Engineer: What surface does this antibody Fv cover on its target, a TlpA family protein disulfide reductase from Micrococcales?

Analyst: It spans helical patches and neighboring loops, with both aromatic and charged side chains. All structures and binding effects here come from computation, not measurement.

Engineer: The target sequence is MTTDHPGKVVVVNVWASWCGPCRKEAPDLAAASRDTAKTARFVGLNIRDDREAAQAFTRAFKTPYPSIFDPEGKQLVKFSGQLSTTAIPTTLVIDRAGRSAARITGPVDRDTLAALITDTANGK

The starting design is VH: QVQLVQSGAEVKKPGASVKVSCKASGYTSTDYVIHWVRQAPGQGLEWMGETFMEYDFRTYNEKFKGKATMTRDTSTSTAYMELSSLRSEDTAVYYCTIELYDEFALQYWGQGTLVTVSS VL: DIVMTQTPLSLSVTPGQPASISCRSSQSLVDGQGINGLEWYLQKPGQSPKLLIYKASNRASGVPDRFSGSGSGTGFTLKISRVEAEDVGVYYCFQRGGPQKTFGGGTKLEIK

In silico complex, binder last:
């Protein structure tokens, strides 16, 4: 788990390569990750998927951050009900102190996510 | 109005290959997905796979991995499906169908392409 | 793979009477927002399939309001409130709740 980045906002994105809204948001997530690289770290949590399909997805969309392959959703329990296997895509924003600051179900866009990350980094 | 026009019927011998084309018109963006569906004579519909037009991403039904190759040419709004090592059980009508941005459904269908494999 | 079981295999309906077609999935198709990756298609004789219902209950554009979809999770129903002659054909459910998408086996509707 890549939530071990003290002093940075951590963004966890739960996704699957076959998920339509996940496909829609993938370019925006990549862009937001680049926009906020100094203040945030992104990590994907790939669930209910095939490893080969997940790898092809990240190559095609040029995802700039790593993903954990978790086809059965076993890593989701570490978030104590913040994430579920039925809510994809979901983006969880964790503040600098390790507290959950926001949870977005459904696709995100680049500018909205970057603004949320910046606000979270500033304690808002 | 979106339209999908497929290439014409093909008759092939066992062991040959065939390449079916599907040209989309009436939609100005490249943010769509082309799906391929087959229907053997007297049988139901069978999903074969999908290819994105904008991104080089595709997914195959496991049954057709190694049999089907899906490609696309975004400049002509055309998707392709090639079937290799044809056998008589590959005789079917092959449909292309389109999933548009935010629709998440197979909204428009091509006319179908009959591929007949006979010795 | 998610298996789709469709019943009945065929049905014969007097014009003006209702019809109901059932589709069951081996795994849940619902997401956390209550959206089901389940669609219904009609293939009339000699034609390409046509989208009727998406997300389990949304009618596609141009589909008459006598068609309705319902259900959630693993059990889904397509209802036709008053069958008309033009409704003849084969009905298919289709799931997109995983990396391997599948159609049901089909239900042939005939006029009695």

Numbering is sequential along each chain. H: and L: mark the binder's heavy and light chains; unprefixed residues are the target's.

The first candidate is H:Y101I + H:F104Y + L:P99R. What do these positions touch, and how does it fare?

Analyst: In CDR-H3, H:Y101 rests against K24 and H:F104 against G20 and P21; in CDR-L3, L:P99 meets W18 and D50. The candidate is predicted to bind more tightly and becomes the working design. Each new residue keeps those partners, while contacts shift elsewhere. Arginine may suit the aromatic W18 and acidic D50, but no replacement can be credited alone.

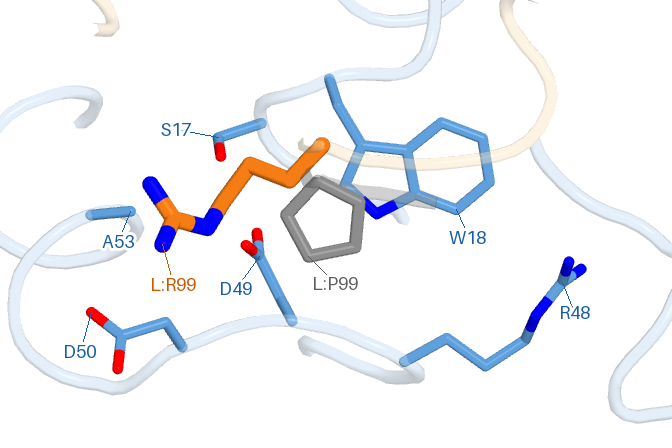
L:P99R near W18 and D50, with the old side chain gray, the new one orange and target residues blue. The close-ups each come from a single predicted structure, whose polar contacts are dashed; the discussion ignores those that don't recur across predictions.

Engineer: What about H:D102E + L:R96L + L:R99W?

Analyst: H:D102 forms a salt bridge with K24, L:R96 grazes W18, and L:R99 lies against W18 and D50. Predicted binding is greatly reduced, with no reliable placement of the antibody. Lengthening the acid or removing either positive charge could be responsible.

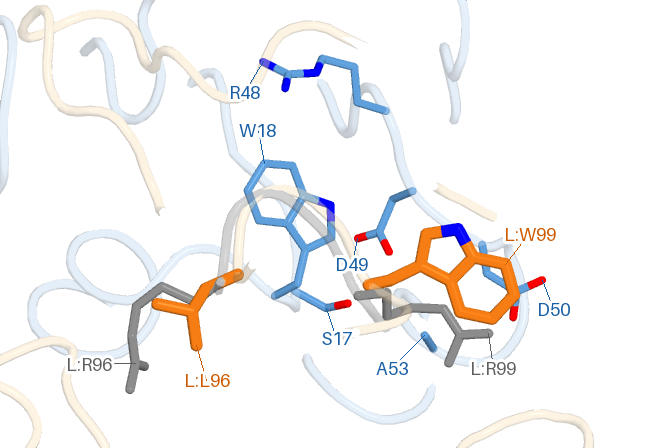
L:R99W and L:R96L near W18, R48 and D50.

Engineer: And H:Y55W, in CDR-H2?

Analyst: The tyrosine sits against A60 and F61. Tryptophan is strongly disfavored by the calculation, which leaves the binding arrangement uncertain. The larger ring may not fit this helical surface.

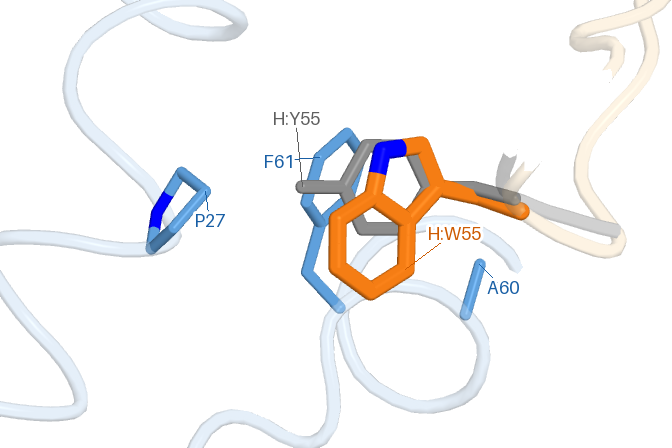
H:Y55W near P27, A60 and F61.

Engineer: How does H:D102S + L:G32I + L:R96G do?

Analyst: H:D102 pairs with K24, L:G32 in CDR-L1 makes a backbone hydrogen bond with T86, and L:R96 brushes W18. This candidate comes out far behind in the prediction, without a dependable structure. Serine cannot form the salt bridge, a plausible cost, though either light-chain replacement might also matter.

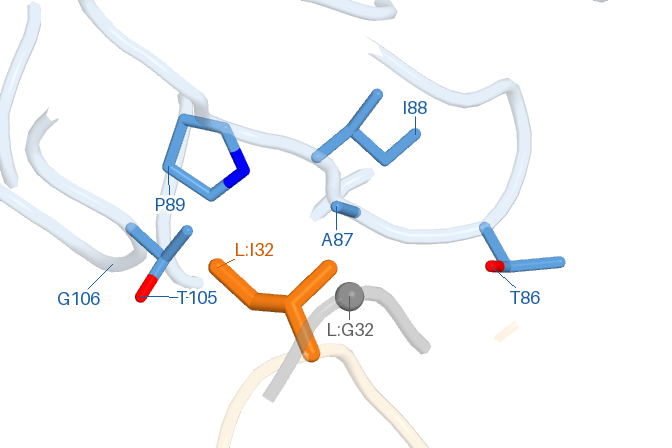
L:G32I near T86, A87 and I88.

Engineer: What happens with H:Y55F?

Analyst: This takes only the hydroxyl off the ring that meets A60 and F61. It is predicted to bind far more weakly, and its position on the target is unresolved. Together with the tryptophan result, that suggests a need for tyrosine itself, although the contacts reveal no role for the hydroxyl.

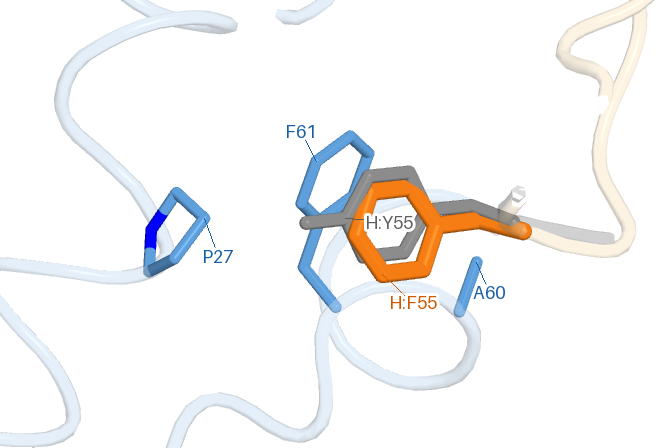
H:Y55F, laid onto the earlier design's pose, near P27, A60 and F61.

Engineer: Take H:Y55L + H:F57I + L:Q33Y.

Analyst: H:Y55 covers A60 and F61, H:F57 covers A56 and F57, and L:Q33 touches G106. The combination is predicted to destabilize the complex severely, and no trustworthy arrangement emerges. Losing H:Y55 might suffice, so this says little about the other replacements.

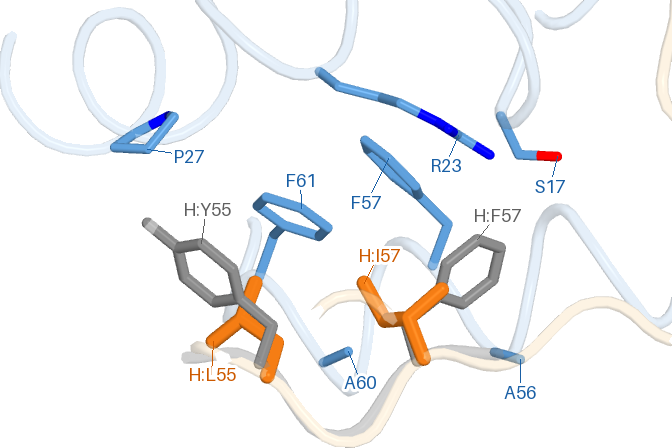
H:F57I and H:Y55L, laid onto the earlier design's pose, near A56, F57, A60 and F61.

Engineer: What does L:G98S do?

Analyst: This CDR-L3 glycine only skims W18. With serine, predicted binding is improved, and it joins the working design. Its contact with W18 is just as faint, so contacts do not explain the gain. Serine may make the loop less flexible.

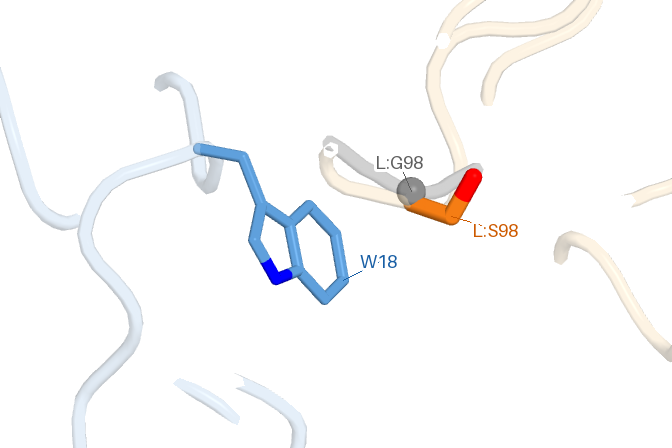
L:G98S beside W18.

Engineer: And H:F52Y?

Analyst: H:F52, in CDR-H2, lies against R23 and F61. Tyrosine comes out behind in the prediction, so phenylalanine stays. The partners are the same; perhaps the hydroxyl gives up water without finding a hydrogen bond.

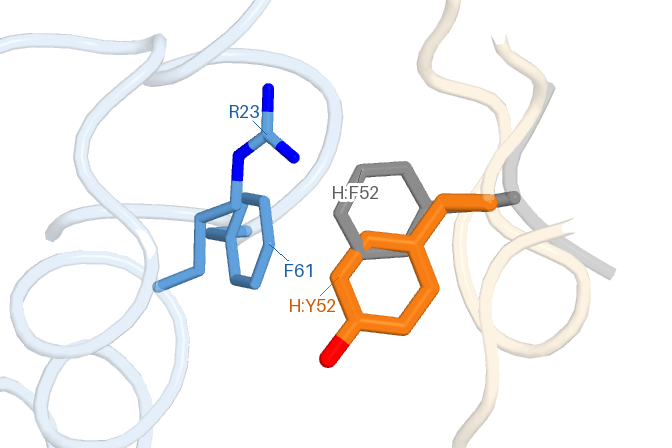
H:F52Y beside R23 and F61.

Engineer: How about L:G97A + L:S98T + L:R99K?

Analyst: L:G97 grazes W18 and R48, L:S98 grazes W18, and L:R99 presses against W18 and D50. The calculation disfavors this candidate. Lysine keeps W18 and forms a salt bridge with D50, while the other contacts stay faint. A new salt bridge thus guarantees nothing; the added methyl groups might strain the loop, or lysine might cover W18 less well.

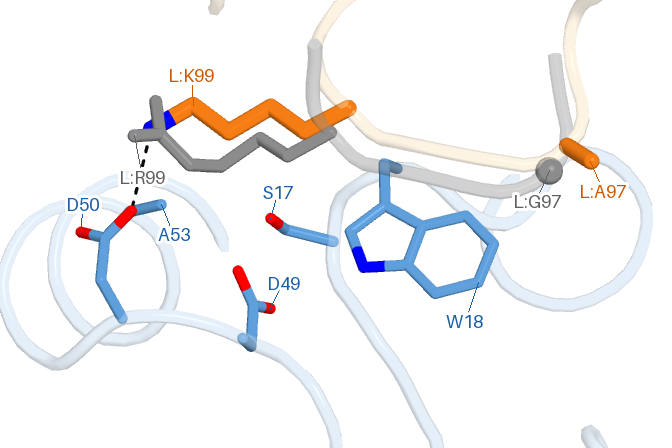
L:R99K and L:G97A near W18, D49 and D50.

Engineer: What comes of H:Y104L?

Analyst: The tyrosine ring lies over G20 and P21. Leucine is predicted to bind more weakly. It retains G20 but loses P21, which suggests that a flat aromatic ring covers the glycine and proline better than a branched chain.

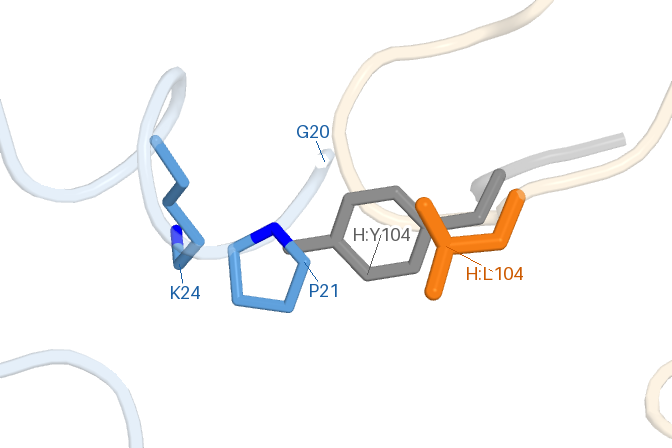
H:Y104L near G20, P21 and K24.

Engineer: And L:V30D, in CDR-L1?

Analyst: The valine has no consistent target contact. Aspartate is predicted to stabilize the complex and is carried forward. It only brushes R48, but its neighbors change partners: L:D31 makes a backbone hydrogen bond with I88, and L:Q33 hydrogen-bonds to T105 and the I88 backbone, while L:G32 loses its bond to T86. The benefit probably comes from the loop settling differently, perhaps helped by attraction to R48.

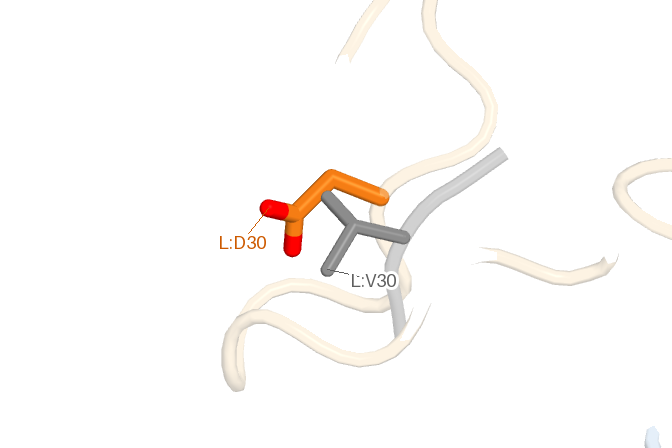
L:V30D, with no target residue close enough to be drawn.

Engineer: What about L:S98N?

Analyst: Serine makes only glancing contact with W18. Predicted binding is essentially unchanged, and serine stays. Asparagine touches W18 just as lightly, and the L:Q33 bond to T105 disappears. Another small polar residue seems acceptable here.

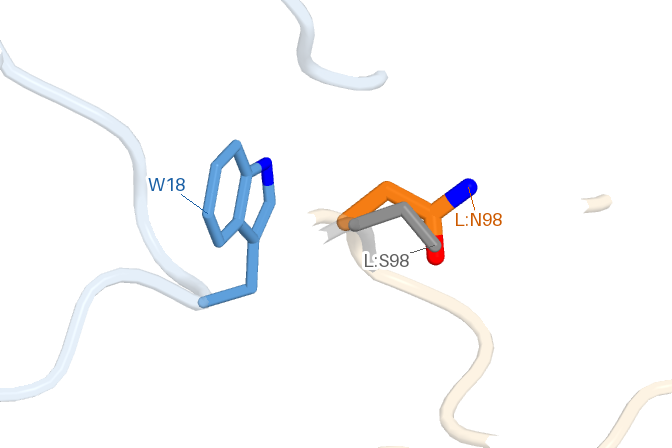
L:S98N beside W18.

Engineer: How does L:R99I fare?

Analyst: Arginine spans W18 and D50. The isoleucine candidate is disfavored by the calculation. It keeps W18 but not D50. Also lost are the H:F57 contact with S17, the L:Q33 bond to T105 and a backbone hydrogen bond between L:G97 and R48. A short nonpolar side chain probably serves this partly acidic site poorly.

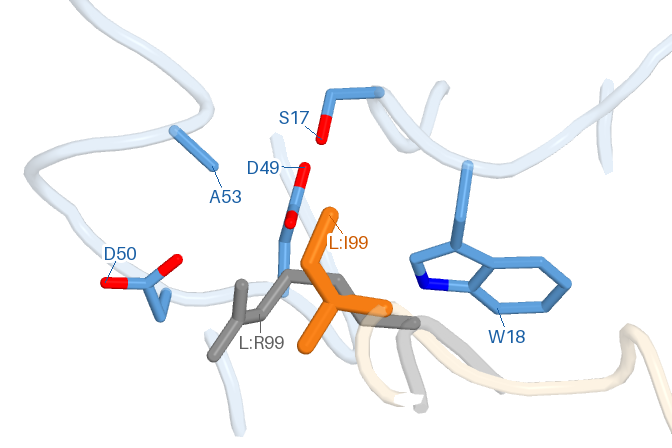
L:R99I near W18 and D50.

Engineer: Consider H:Y55D + H:F57A + L:G32N.

Analyst: H:Y55 meets A60 and F61, H:F57 meets S17, A56 and F57, and L:G32 skims S84, T86 and A87. Predicted binding is sharply reduced, and the complex cannot be modelled with confidence. Stripping both rings from the nonpolar helical patch is the likely cause, though the replacements are not separated.

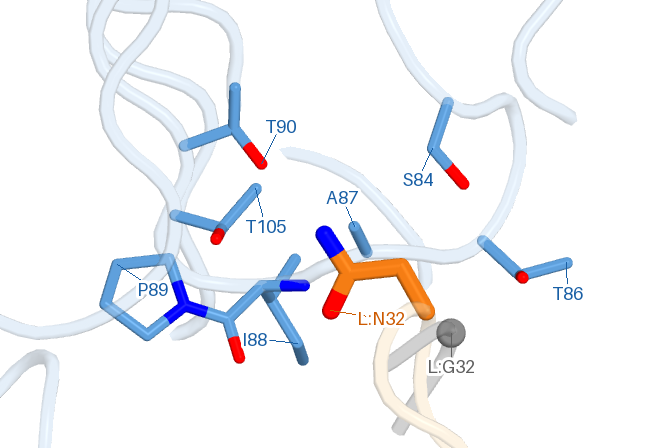
L:G32N, laid onto the earlier design's pose, near S84, T86 and A87.

Engineer: And L:G32F by itself?

Analyst: The glycine lies lightly against S84, T86 and A87. The candidate comes out about level in the prediction and is not adopted. Phenylalanine rests on A87 and restores the backbone bond to T86, but L:Q33 loses its bonds to I88 and T105. Gains and losses may cancel.

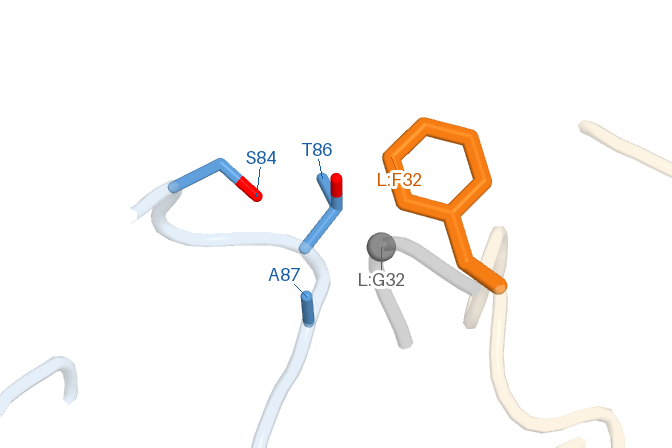
L:G32F near S84, T86 and A87.

Engineer: What does L:S98R give?

Analyst: Serine, again, scarcely reaches W18. Arginine is predicted to destabilize the complex. It makes no closer contact there, and the links from H:F57 to S17, L:D31 to I88 and L:Q33 to T105 drop away. Its bulk or charge may shift the surrounding loops.

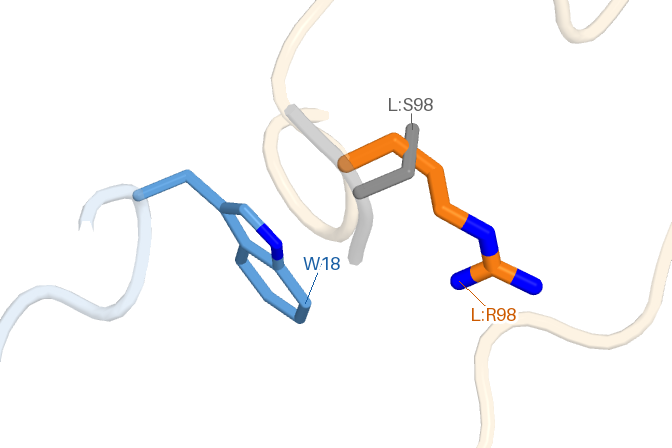
L:S98R beside W18.

Engineer: And H:I101L + H:Y104W + L:Q33W?

Analyst: H:I101 leans on K24, H:Y104 covers G20 and P21, and L:Q33 hydrogen-bonds to T105 and the I88 backbone. This candidate is predicted to bind more weakly and is set aside. H:W104 keeps its partners. L:W33 trades the glutamine's bonds for packing on A87, T90 and T105 and a bond to the P89 backbone. H:L101 has no lasting contact, and H:D102 stops packing against K24. The looser hold on K24 or the lost glutamine bonds could explain it.

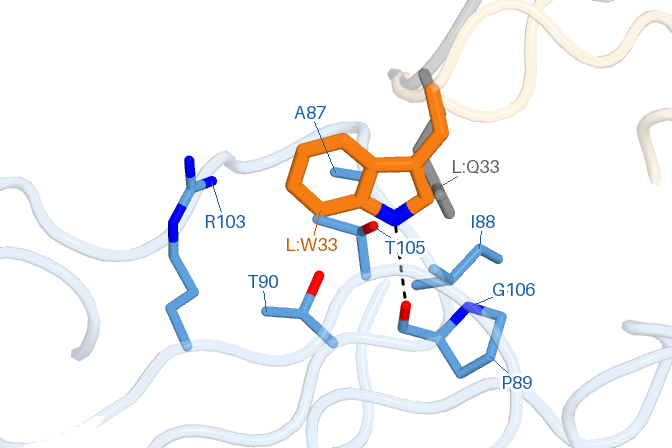
L:Q33W near A87, I88, P89, T90 and T105.

Engineer: Which design is best overall?

Analyst: The one carrying H:Y101I + H:F104Y + L:V30D + L:G98S + L:P99R. It is predicted to bind far more tightly than the start, with a confidently modelled interface. Its sequence is VH: QVQLVQSGAEVKKPGASVKVSCKASGYTSTDYVIHWVRQAPGQGLEWMGETFMEYDFRTYNEKFKGKATMTRDTSTSTAYMELSSLRSEDTAVYYCTIELIDEYALQYWGQGTLVTVSS VL: DIVMTQTPLSLSVTPGQPASISCRSSQSLDDGQGINGLEWYLQKPGQSPKLLIYKASNRASGVPDRFSGSGSGTGFTLKISRVEAEDVGVYYCFQRGSRQKTFGGGTKLEIK

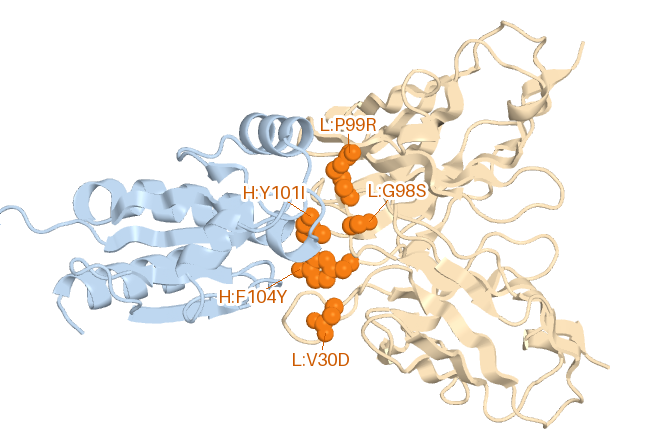
The whole final complex, with the target pale blue, the binder pale orange and side chains that differ from the start as orange spheres.

Engineer: So what does this target want from a binder?

Analyst: The predictions favor aromatic cover for the helical patch from A56 to F61: tyrosine specifically at H:55, phenylalanine over tyrosine at H:52, and probably the ring of H:F57. They also favor a ring at H:104 over G20 and P21. The basic R23 and K24 pair with the acids H:E50 and H:D102, with H:I101 alongside K24, though none of these is varied alone.

On the light chain, the calculation prefers arginine at L:99 across W18 and D50, a small polar residue at L:98, and aspartate at L:30, which accompanies hydrogen bonds from L:D31 to I88 and from L:Q33 to I88 and T105. It argues against replacing H:Y55, putting leucine at H:104 or isoleucine at L:99, and placing arginine at L:98. Added contacts alone do not ensure better predicted binding, especially when they displace existing hydrogen bonds.